# Editing a Nanobody Against an SseB-like Secretion Protein

The target is the type III secretion system (T3SS) SseB-like protein from Actinomycetes, possibly one domain of it.

Target sequence: MPVSEKVRAAARTFLDPDDEIRYIFPAVLSTSSRPYVLVVVSDKALKVLSTGHWSRTVPKTLEAEFPRQTRLGPVETHLGARFTLGGFSYELDEEYIAVVNAADLERGAGELPPDPLPDL

Starting nanobody, numbered sequentially from its first residue: QVQLVESGGGLVQAGGSLRLSCAASGYTSSILGMGWYRQAPGKERELVAGIYTGSGDTYYADSVKGRFTISRDNAKNTVYLQMNSLKPEDTAVYYCAAPPRFPIEEDYWGQGTQVTVSS

Predicted complex (target, then binder):
């Protein structure tokens, strides 16, 4: 269930011209008025993009940005898959746990594949 | 699987009111909210109003603000669209829709209910 090329192209508009997407995955912040987000892990940053009111596919707003070294995990699984970023708890589909883990490992190991498989 | 069933459509004179209902059944924990789209002949389907279950936040298209009100009965998994001060331009098929929890999936859709506003 990879993120489509249309969605990736829209996400690139929020990056510096010389930046590259390494990982991108959807998440949900159910307490937000714009609950659907895309988490973009680039060479330079972590960005949380919202898809607008009642839109799930095209990112429209940069909601938050963090230094690339910011840790996404650990993913907590006892109440469904969740991670904390910037003080907010986000839900994700279990298939993206591997993506979160790969992004965190790449913080200190530049040898990770840029688009890991959903399961390990 | 989520099923959405609309009711409440019909014929009404301009200036009148209608109340649409949409009942959700099945695995309703898989959706984050419910809302209404409409499609008039020869036009694209447009979002009219929506309500998210978690935040309770609502959305209204500019063309209906102040005239339409969306509400939710959580115990019944039902949303209502109260349509006041109806205009001939509101004539359309109204579809209930529910966005799924994970954003890459398609919305769930009802079959639609006709609303006709005569002058």
């Amino acid at each position: 269930m990879p993120v489509s090329e249309k969605v990736r192209a829209a996400a690139r508009t929020f990056l510096d011209p010389d930046d590259e997407i390494r990982y991108i995955f959807p998440a949900v912040l159910s307490t937000s008025s714009r609950p659907y987000v895309l988490v973009v892990v680039s060479d330079k940053a972590l960005k949380v993009l919202s898809t607008g009111h009642w839109s799930r596919t095209v990112p429209k707003t940069l909601e938050a940005e963090f230094p690339r070294q910011t840790r996404l995990g650990p993913v907590e699984t006892h109440l469904g898959a969740r991670f904390t970023l910037g003080g907010f708890s986000y839900e994700l589909d279990e298939e993206y746990i591997a993506v979160v883990n790969a992004a965190d490992l790449e913080r200190g190991a530049g040898e990770l594949p840029p688009d890991p498989l959903p399961d390990l | 699987q989520v099923q959405l069933v609309e009711s409440g459509g019909g014929l009404v004179q301009a200036g009148g009111s209608l109340r649409l209902s949409c009942a959700a059944s099945g695995y309703t924990s898989s959706i984050l909210g419910m809302g209404w789209y409409r499609q008039a002949p020869g036009k694209e389907r447009e979002l009219v109003a929506g309500i998210y279950t978690g935040s309770g936040d609502t959305y209204y298209a500019d063309s209906v603000k102040g005239r339409f009100t969306i509400s939710r009965d959580n115990a019944k998994n039902t949303v209502y669209l109260q349509m006041n001060s109806l205009k001939p331009e509101d004539t359309a098929v109204y579809y209930c829709a529910a966005p799924p929890r994970f954003p890459i999936e398609e919305d769930y859709w009802g079959q639609g209910t006709q609303v006709t506003v005569s002058s």

Every structure and outcome below was computed, not measured: the judgements of binding reflect the predicted quality of the interface, and no experiment stands behind them.

## M34L/Y52F

Both residues faced the target's W54. M34, in CDR1, only grazed it. Y52, in CDR2, packed against P35 and W54, and its side chain hydrogen-bonded to the backbone of W54. Leucine kept M34 hydrophobic; phenylalanine kept the ring of Y52 but not its hydroxyl.

M34L/Y52F, placed in the parent sequence, was predicted to shift binding unfavorably, and the parent sequence stayed. The mutant's own pose was too uncertain to read. The lost hydroxyl, and with it the hydrogen bond, may have contributed, but the two edits were not separated.

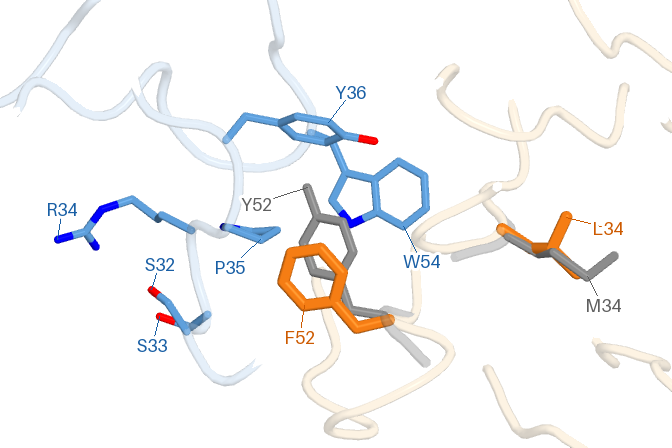
M34L and Y52F laid onto the earlier design's pose, with old side chains in gray, new ones in orange and target residues S32, S33, R34, P35, Y36 and W54 in blue. Dashes in these pictures mark polar contacts in a single prediction; some don't hold up in repeat predictions, and the text doesn't count them.

## Y59F/R101N

Y59, in CDR2, packed on the target's H53 and W54. R101, in CDR3, formed a salt bridge with the target's E91. The edits removed a hydroxyl from the first and the positive charge from the second.

For the Y59F/R101N mutant, the interface was predicted to be far worse, so the parent sequence was kept. No new contacts could be assigned with confidence. Asparagine is neutral and cannot pair with E91 as arginine did, which probably mattered; the share due to Y59F is unknown.

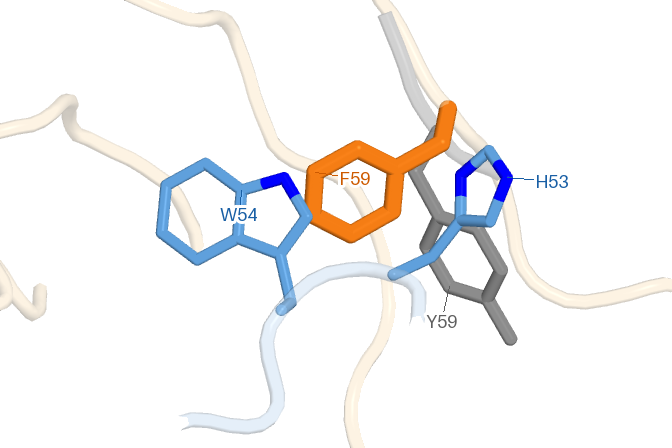
Y59F laid onto the earlier design's pose, beside target residues H53 and W54.

## S55D/E106T

S55, in CDR2, lay lightly against the target's S30, T31, S32 and S33. E106, in CDR3, lay near the target's R56. One edit added a negative charge and the other removed one.

Relative to the parent sequence, S55D/E106T probably binds much worse, according to the prediction, and it was not carried forward. The mutant's contacts were not resolved. Losing an acid near R56 may have been unhelpful, but the light contacts in the parent sequence do not explain so large a drop.

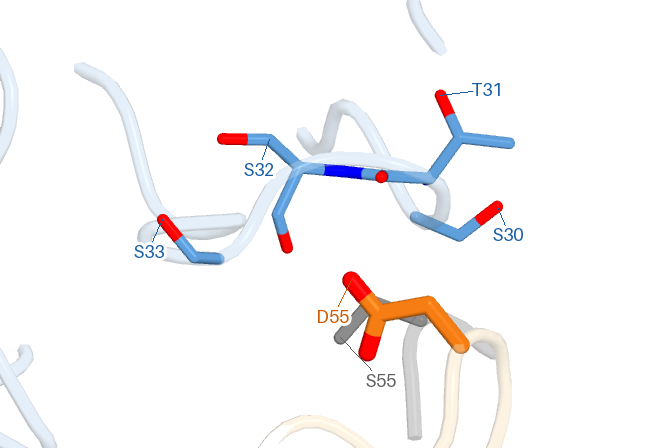
S55D laid onto the earlier design's pose, beside target residues S30, T31, S32 and S33.

## I51L/E106D

I51, in CDR2, touched the target's W54 only at its edge, and E106 again sat near R56. Both edits were conservative: one aliphatic side chain for another, and one acid for a shorter one.

Predicted effect on affinity, I51L/E106D: essentially none. The parent sequence stayed. Both new residues kept the same slight contacts, as might be expected when hydrophobicity and charge are preserved.

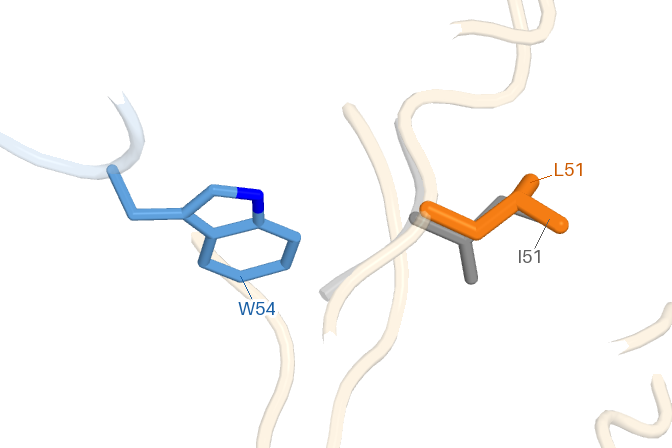
I51L beside target residue W54.

## G33R/F102N/I104V

G33, in CDR1, came close to the target's W54. In CDR3, F102 packed on L92 and D93, while I104 packed on M1. The edits put a long, charged side chain in place of glycine, a polar one in place of an aromatic ring, and a slightly smaller aliphatic one in place of isoleucine.

G33R/F102N/I104V, placed in the parent sequence, was predicted to shift binding strongly against the design, and it was dropped. The modelled pose was not dependable. Asparagine cannot replace the hydrophobic surface of phenylalanine, a likely part of the loss, though arginine's bulk at position 33 could equally have contributed.

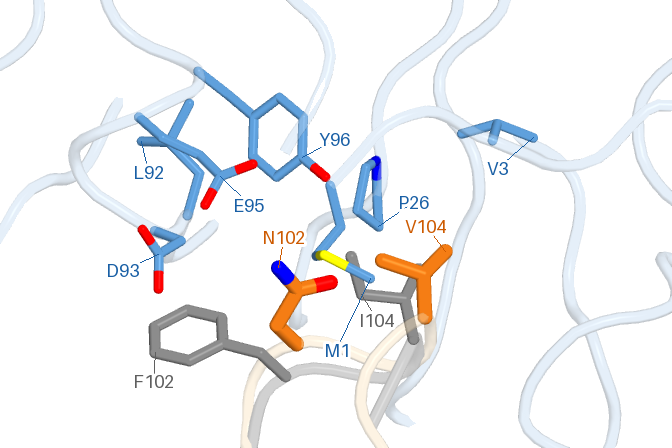
F102N and I104V beside target residues M1, V3, P26, L92, D93, E95 and Y96.

## P99L/F102Q

P99, in CDR3, packed on the target's Y36 and W54, and F102 on L92 and D93. Leucine offered a larger hydrophobic side chain at 99; glutamine made 102 polar.

For the P99L/F102Q mutant, the interface was predicted to be worse, and the parent sequence remained. Its contacts could not be assigned reliably. Loss of the aromatic ring at 102 is a plausible cause, but the effect of leucine was not isolated.

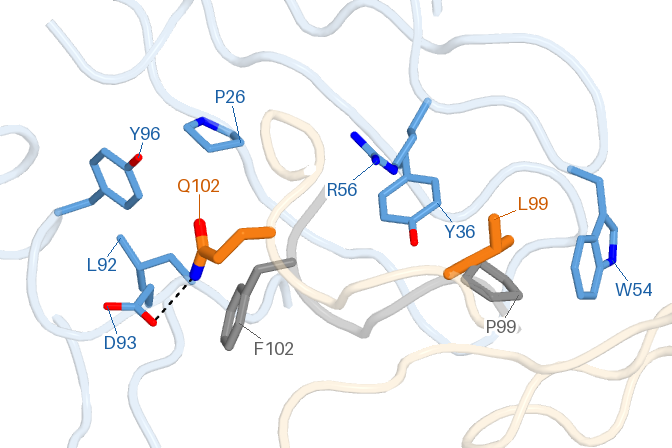
P99L and F102Q beside target residues P26, Y36, W54, R56, L92, D93 and Y96.

## S55N/P99I/P103S

S55 lay against the target's S30 to S33, and P99 packed on Y36 and W54. P103, in CDR3, packed on P26, Y36 and R56, and its backbone hydrogen-bonded to R56. The edits enlarged S55, made P99 a branched aliphatic, and replaced P103 with a small polar residue.

Relative to the parent sequence, S55N/P99I/P103S probably binds worse, again by prediction, and it was set aside. No trustworthy contacts emerged. Serine has less hydrophobic surface than proline, so packing at 103 may have suffered, but three edits were tested together.

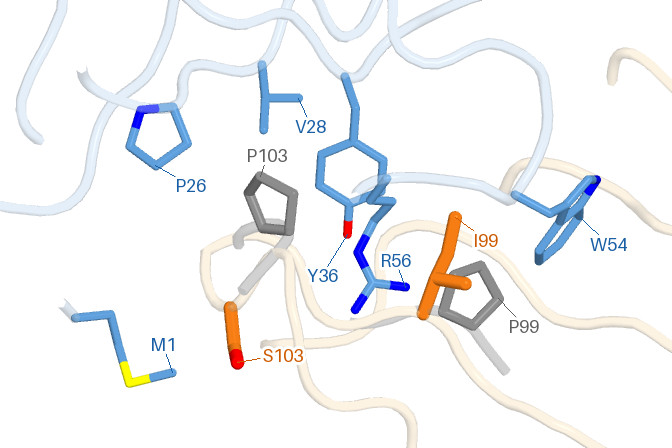
P99I and P103S beside target residues M1, P26, V28, Y36, W54 and R56.

## I51L/P99K

I51 still skirted W54, and P99 packed on Y36 and W54. Here leucine at 51 was paired with a long, positively charged lysine at 99.

Predicted effect on affinity, I51L/P99K: beneficial. This mutant became the new parent sequence. L51 kept its slight contact, while K99 packed on Y36, W54 and R56, despite lying near the like charge of R56. Elsewhere, the binder's Y37 gained a hydrogen bond to W54 and I104 gained packing on P26, while P103 lost its packing on P26, Y36 and R56. I51L had been neutral alongside E106D, so P99K was the likelier source of the gain, perhaps through lysine's longer reach.

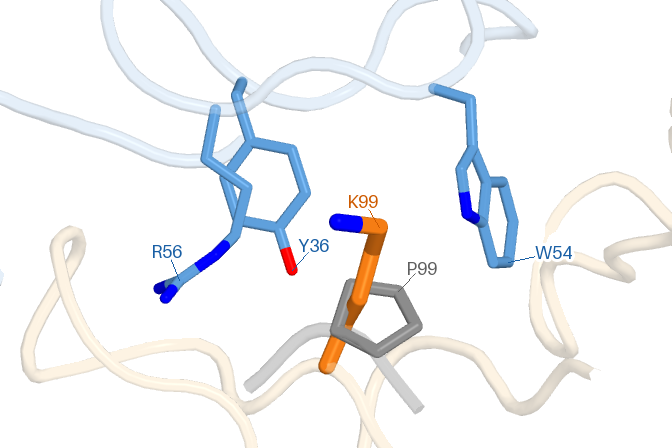
P99K beside target residues Y36, W54 and R56.

## G35R/Y59D

G35, in CDR1, lay near the target's W54, and Y59 packed on H53 and W54. The edits introduced a large basic residue and exchanged an aromatic ring for a small acid.

G35R/Y59D, placed in the parent sequence, was predicted to shift binding strongly in the unfavorable direction, so the parent sequence was retained. The new interface could not be read. Aspartate lacks the ring that packed on H53 and W54, a probable reason, although G35R may have been just as harmful.

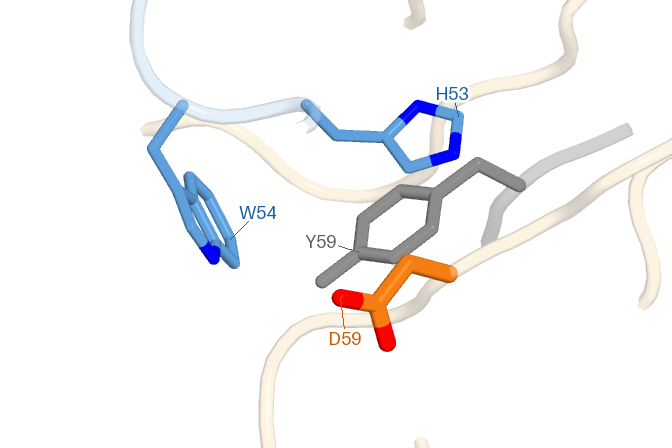
Y59D beside target residues H53 and W54.

## G35W/I104A

G35 again lay near W54. I104 now packed on the target's P26 and T57, and its backbone hydrogen-bonded to R56. Tryptophan brought great bulk to 35; alanine cut the side chain at 104 short.

For the G35W/I104A mutant, the interface was predicted to be far worse, and the edits were discarded. The pose was left unsettled. Bulk at 35 and lost hydrophobic surface at 104 are both reasonable suspects, and the result does not choose between them.

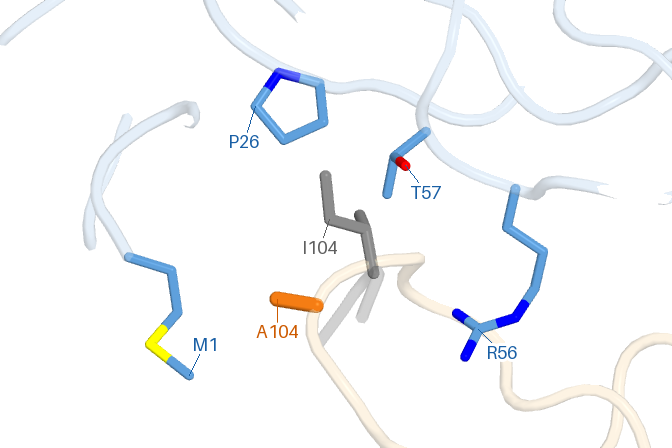
I104A beside target residues M1, P26, R56 and T57.

## Y52F/P100R

Y52 packed on the target's P35, Y36 and W54, with a side-chain hydrogen bond to the backbone of H53. P100, in CDR3, hydrogen-bonded to Y36 through its backbone. The edits removed the hydroxyl at 52 and put a long, charged side chain at 100.

Relative to the parent sequence, Y52F/P100R probably binds much worse in the model's estimate, and it was not adopted. No firm contacts could be listed. Phenylalanine cannot make the tyrosine hydroxyl's hydrogen bond, which may explain part of the fall; the part played by P100R is unresolved.

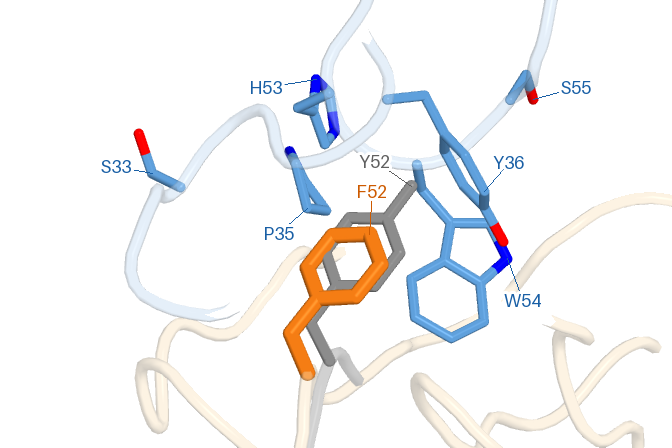
Y52F beside target residues S33, P35, Y36, H53, W54 and S55.

## G50Y/K99L/R101P

G50, in CDR2, lay close to W54. K99 packed on Y36, W54 and R56, and R101 held its salt bridge with E91. The edits added a large ring at 50 and removed the positive charges at 99 and 101.

Predicted effect on affinity, G50Y/K99L/R101P: strongly detrimental. The parent sequence stayed. The mutant's contacts were indeterminate. Proline cannot form the salt bridge with E91, a likely contributor, but the three edits cannot be ranked.

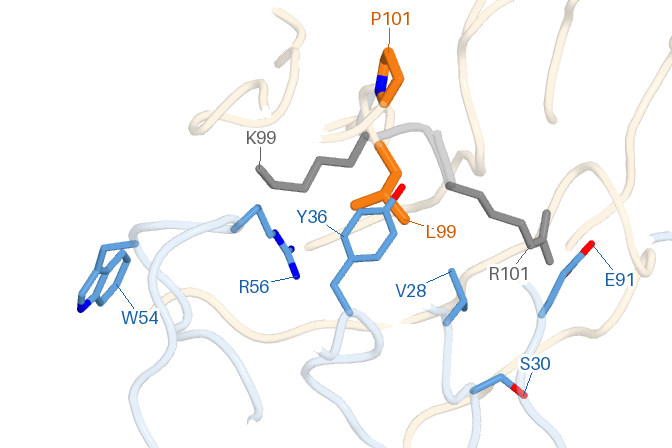
K99L and R101P beside target residues V28, S30, Y36, W54, R56 and E91.

## G50D/F102Q

G50 kept its light contact with W54, while F102 now packed on V28, E91, L92 and D93. The edits placed an acid at 50 and a polar chain at 102.

G50D/F102Q, placed in the parent sequence, was predicted to move binding far in the wrong direction, and it went no further. Its binding pose was not credible enough to interpret. Loss of the ring at 102 again fits the result, with G50D a possible partner in it.

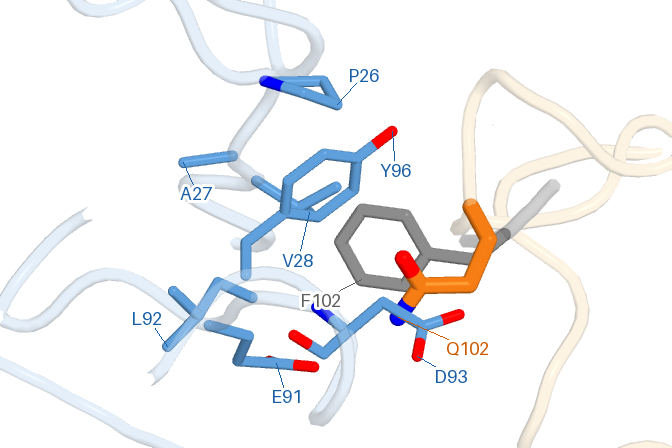
F102Q laid onto the earlier design's pose, beside target residues P26, A27, V28, E91, L92, D93 and Y96.

## G50N/D57A

G50 lay beside W54, and D57, in CDR2, packed on the target's S33. Asparagine added a polar side chain at 50; alanine removed most of the one at 57.

For the G50N/D57A mutant, the interface was predicted to be far worse, and the parent sequence was unchanged. The new contacts remained unclear. Alanine has little side chain with which to reach S33, but that modest contact alone hardly accounts for the size of the loss.

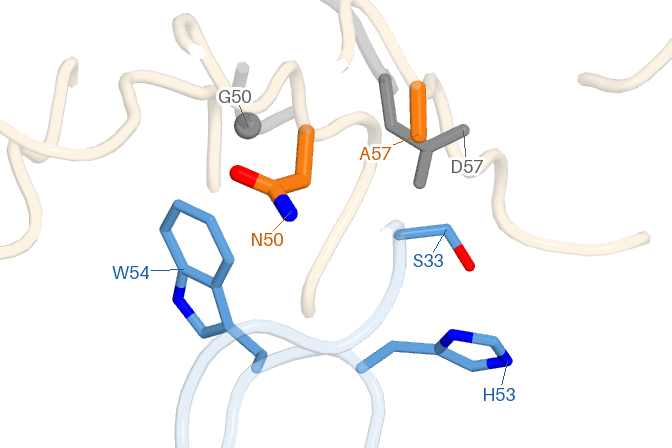
G50N and D57A beside target residues S33, H53 and W54.

## D57H/D107Q

D57 packed on S33, and D107, in CDR3, formed a salt bridge with the target's R56. Histidine put a larger aromatic ring at 57; glutamine made 107 neutral.

Relative to the parent sequence, D57H/D107Q probably binds better, as computed, and it became the new parent sequence. H57 still packed on S33, and the side chain of S55 gained a hydrogen bond to the backbone of S32. Q107 had no steady contact, so the salt bridge was gone. The larger side chain at 57 may have helped offset that loss, though the edits were not tested apart.

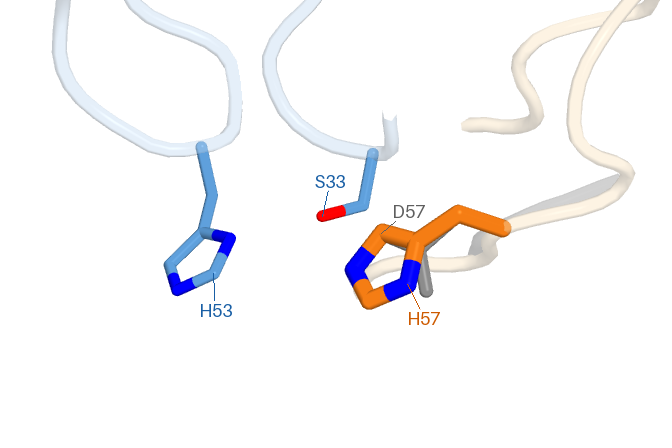
D57H beside target residues S33 and H53.

## L32F/K99R/R101K

L32, in CDR1, packed on the target's V28, S30, P35 and Y36. K99 packed on Y36 and W54, with a side-chain hydrogen bond to the backbone of W54, and R101 paired with E91. The edits added a ring at 32 and exchanged one basic residue for another at 99 and 101.

Predicted effect on affinity, L32F/K99R/R101K: beneficial. The triple mutant became the new parent sequence. F32 kept all four neighbors. R99 kept its hydrogen bond and packed on W54 and R56, but no longer on Y36. K101 kept the salt bridge, packed on V28 as well as E91, and gained hydrogen bonds to S30 and, through its backbone, to Y36. H57 gained a hydrogen bond to the backbone of T31, and Y59 gained packing on H53; Y52 lost packing on Y36, and S55 lost its bond to S32. Preserving both positive charges probably helped, but no single edit can claim the gain.

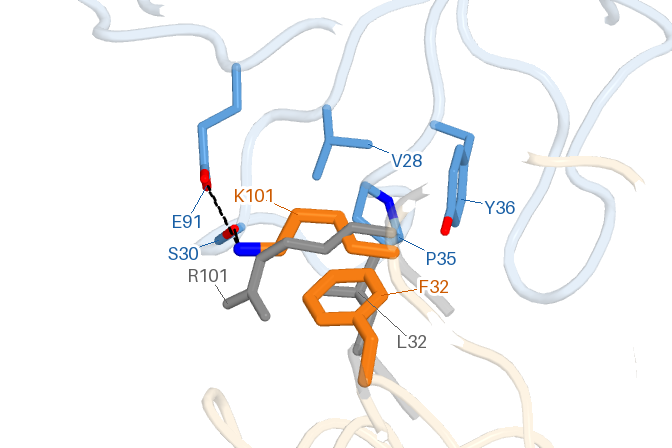
L32F and R101K beside target residues V28, S30, P35, Y36 and E91.

## K101R/E105Y

K101 held the contacts just described, and E105, in CDR3, lay lightly against the target's M1 and R56. The edits restored arginine at 101 and replaced an acid with a large aromatic at 105.

K101R/E105Y, placed in the parent sequence, was predicted to shift binding unfavorably, and the parent sequence was kept. Y105 packed on M1, R56 and T57, and R101 kept its salt bridge with E91 and hydrogen bond to S30. Y52 and R99 gained packing on Y36, and I104 on A27. However, R101 lost its packing on V28 and its backbone hydrogen bond to Y36; P100 also lost its backbone bond to Y36, and H57 its bond to T31. The added packing may not have repaid those lost hydrogen bonds.

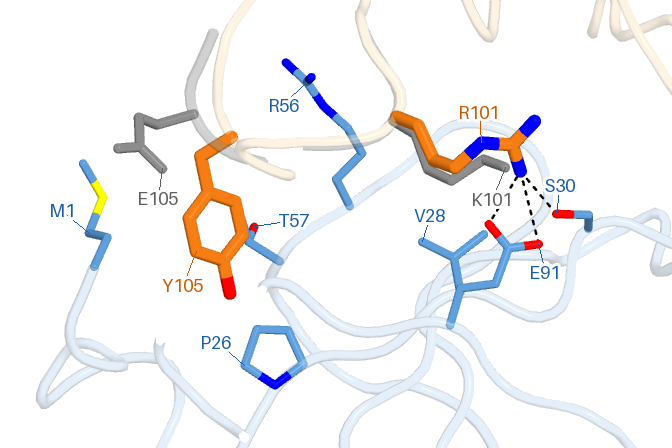
K101R and E105Y beside target residues M1, P26, V28, S30, R56, T57 and E91.

## The final design

The overall best was the L32F/K99R/R101K mutant, which also carried I51L, D57H and D107Q. It was predicted to bind far better than the starting nanobody.

Final nanobody: QVQLVESGGGLVQAGGSLRLSCAASGYTSSIFGMGWYRQAPGKERELVAGLYTGSGHTYYADSVKGRFTISRDNAKNTVYLQMNSLKPEDTAVYYCAARPKFPIEEQYWGQGTQVTVSS

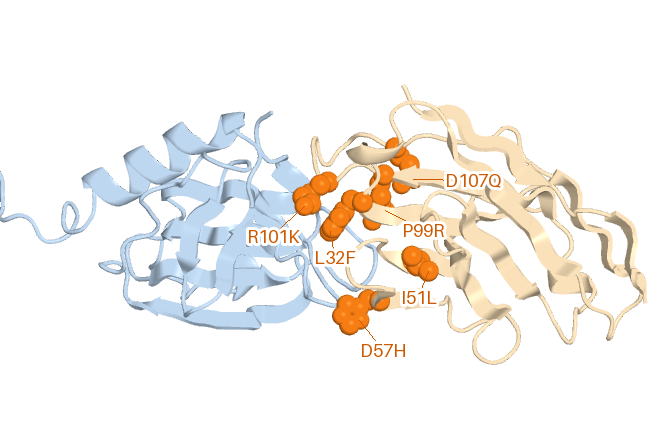
The whole final complex, with the target in pale blue, the binder in pale orange and the side chains that differ from the start as orange spheres.

## What this target wants from a binder

The predictions favor a positive charge at binder position 101, facing the target's E91. Both neutral replacements, asparagine and proline, accompanied large losses. Lysine appeared in the best design, but its advantage over arginine was never isolated.

They also favor an aromatic residue at 102, against V28, L92 and D93: asparagine and glutamine fared poorly in every combination tried. Around W54, tyrosines at 52 and 59 are the safer choice, although every edit to them came with another. At 32, phenylalanine suits the pocket of V28, P35 and Y36, and leucine was also accommodated.

At 99, long basic side chains did well despite the nearby R56, whereas leucine and isoleucine appeared only in losing mutants. Isoleucine at 104 packs on P26, Y36 and T57; valine and alanine both coincided with losses. Histidine at 57 is favored over a residue as small as alanine, with the reservation that its partner edits differed.

The predictions advise against bulk or charge at glycines 33, 35 and 50 near W54, and against enlarging S55, though none of these was tested alone. Finally, more contact is not always better: tyrosine at 105 gained packing, yet its mutant was predicted to bind worse.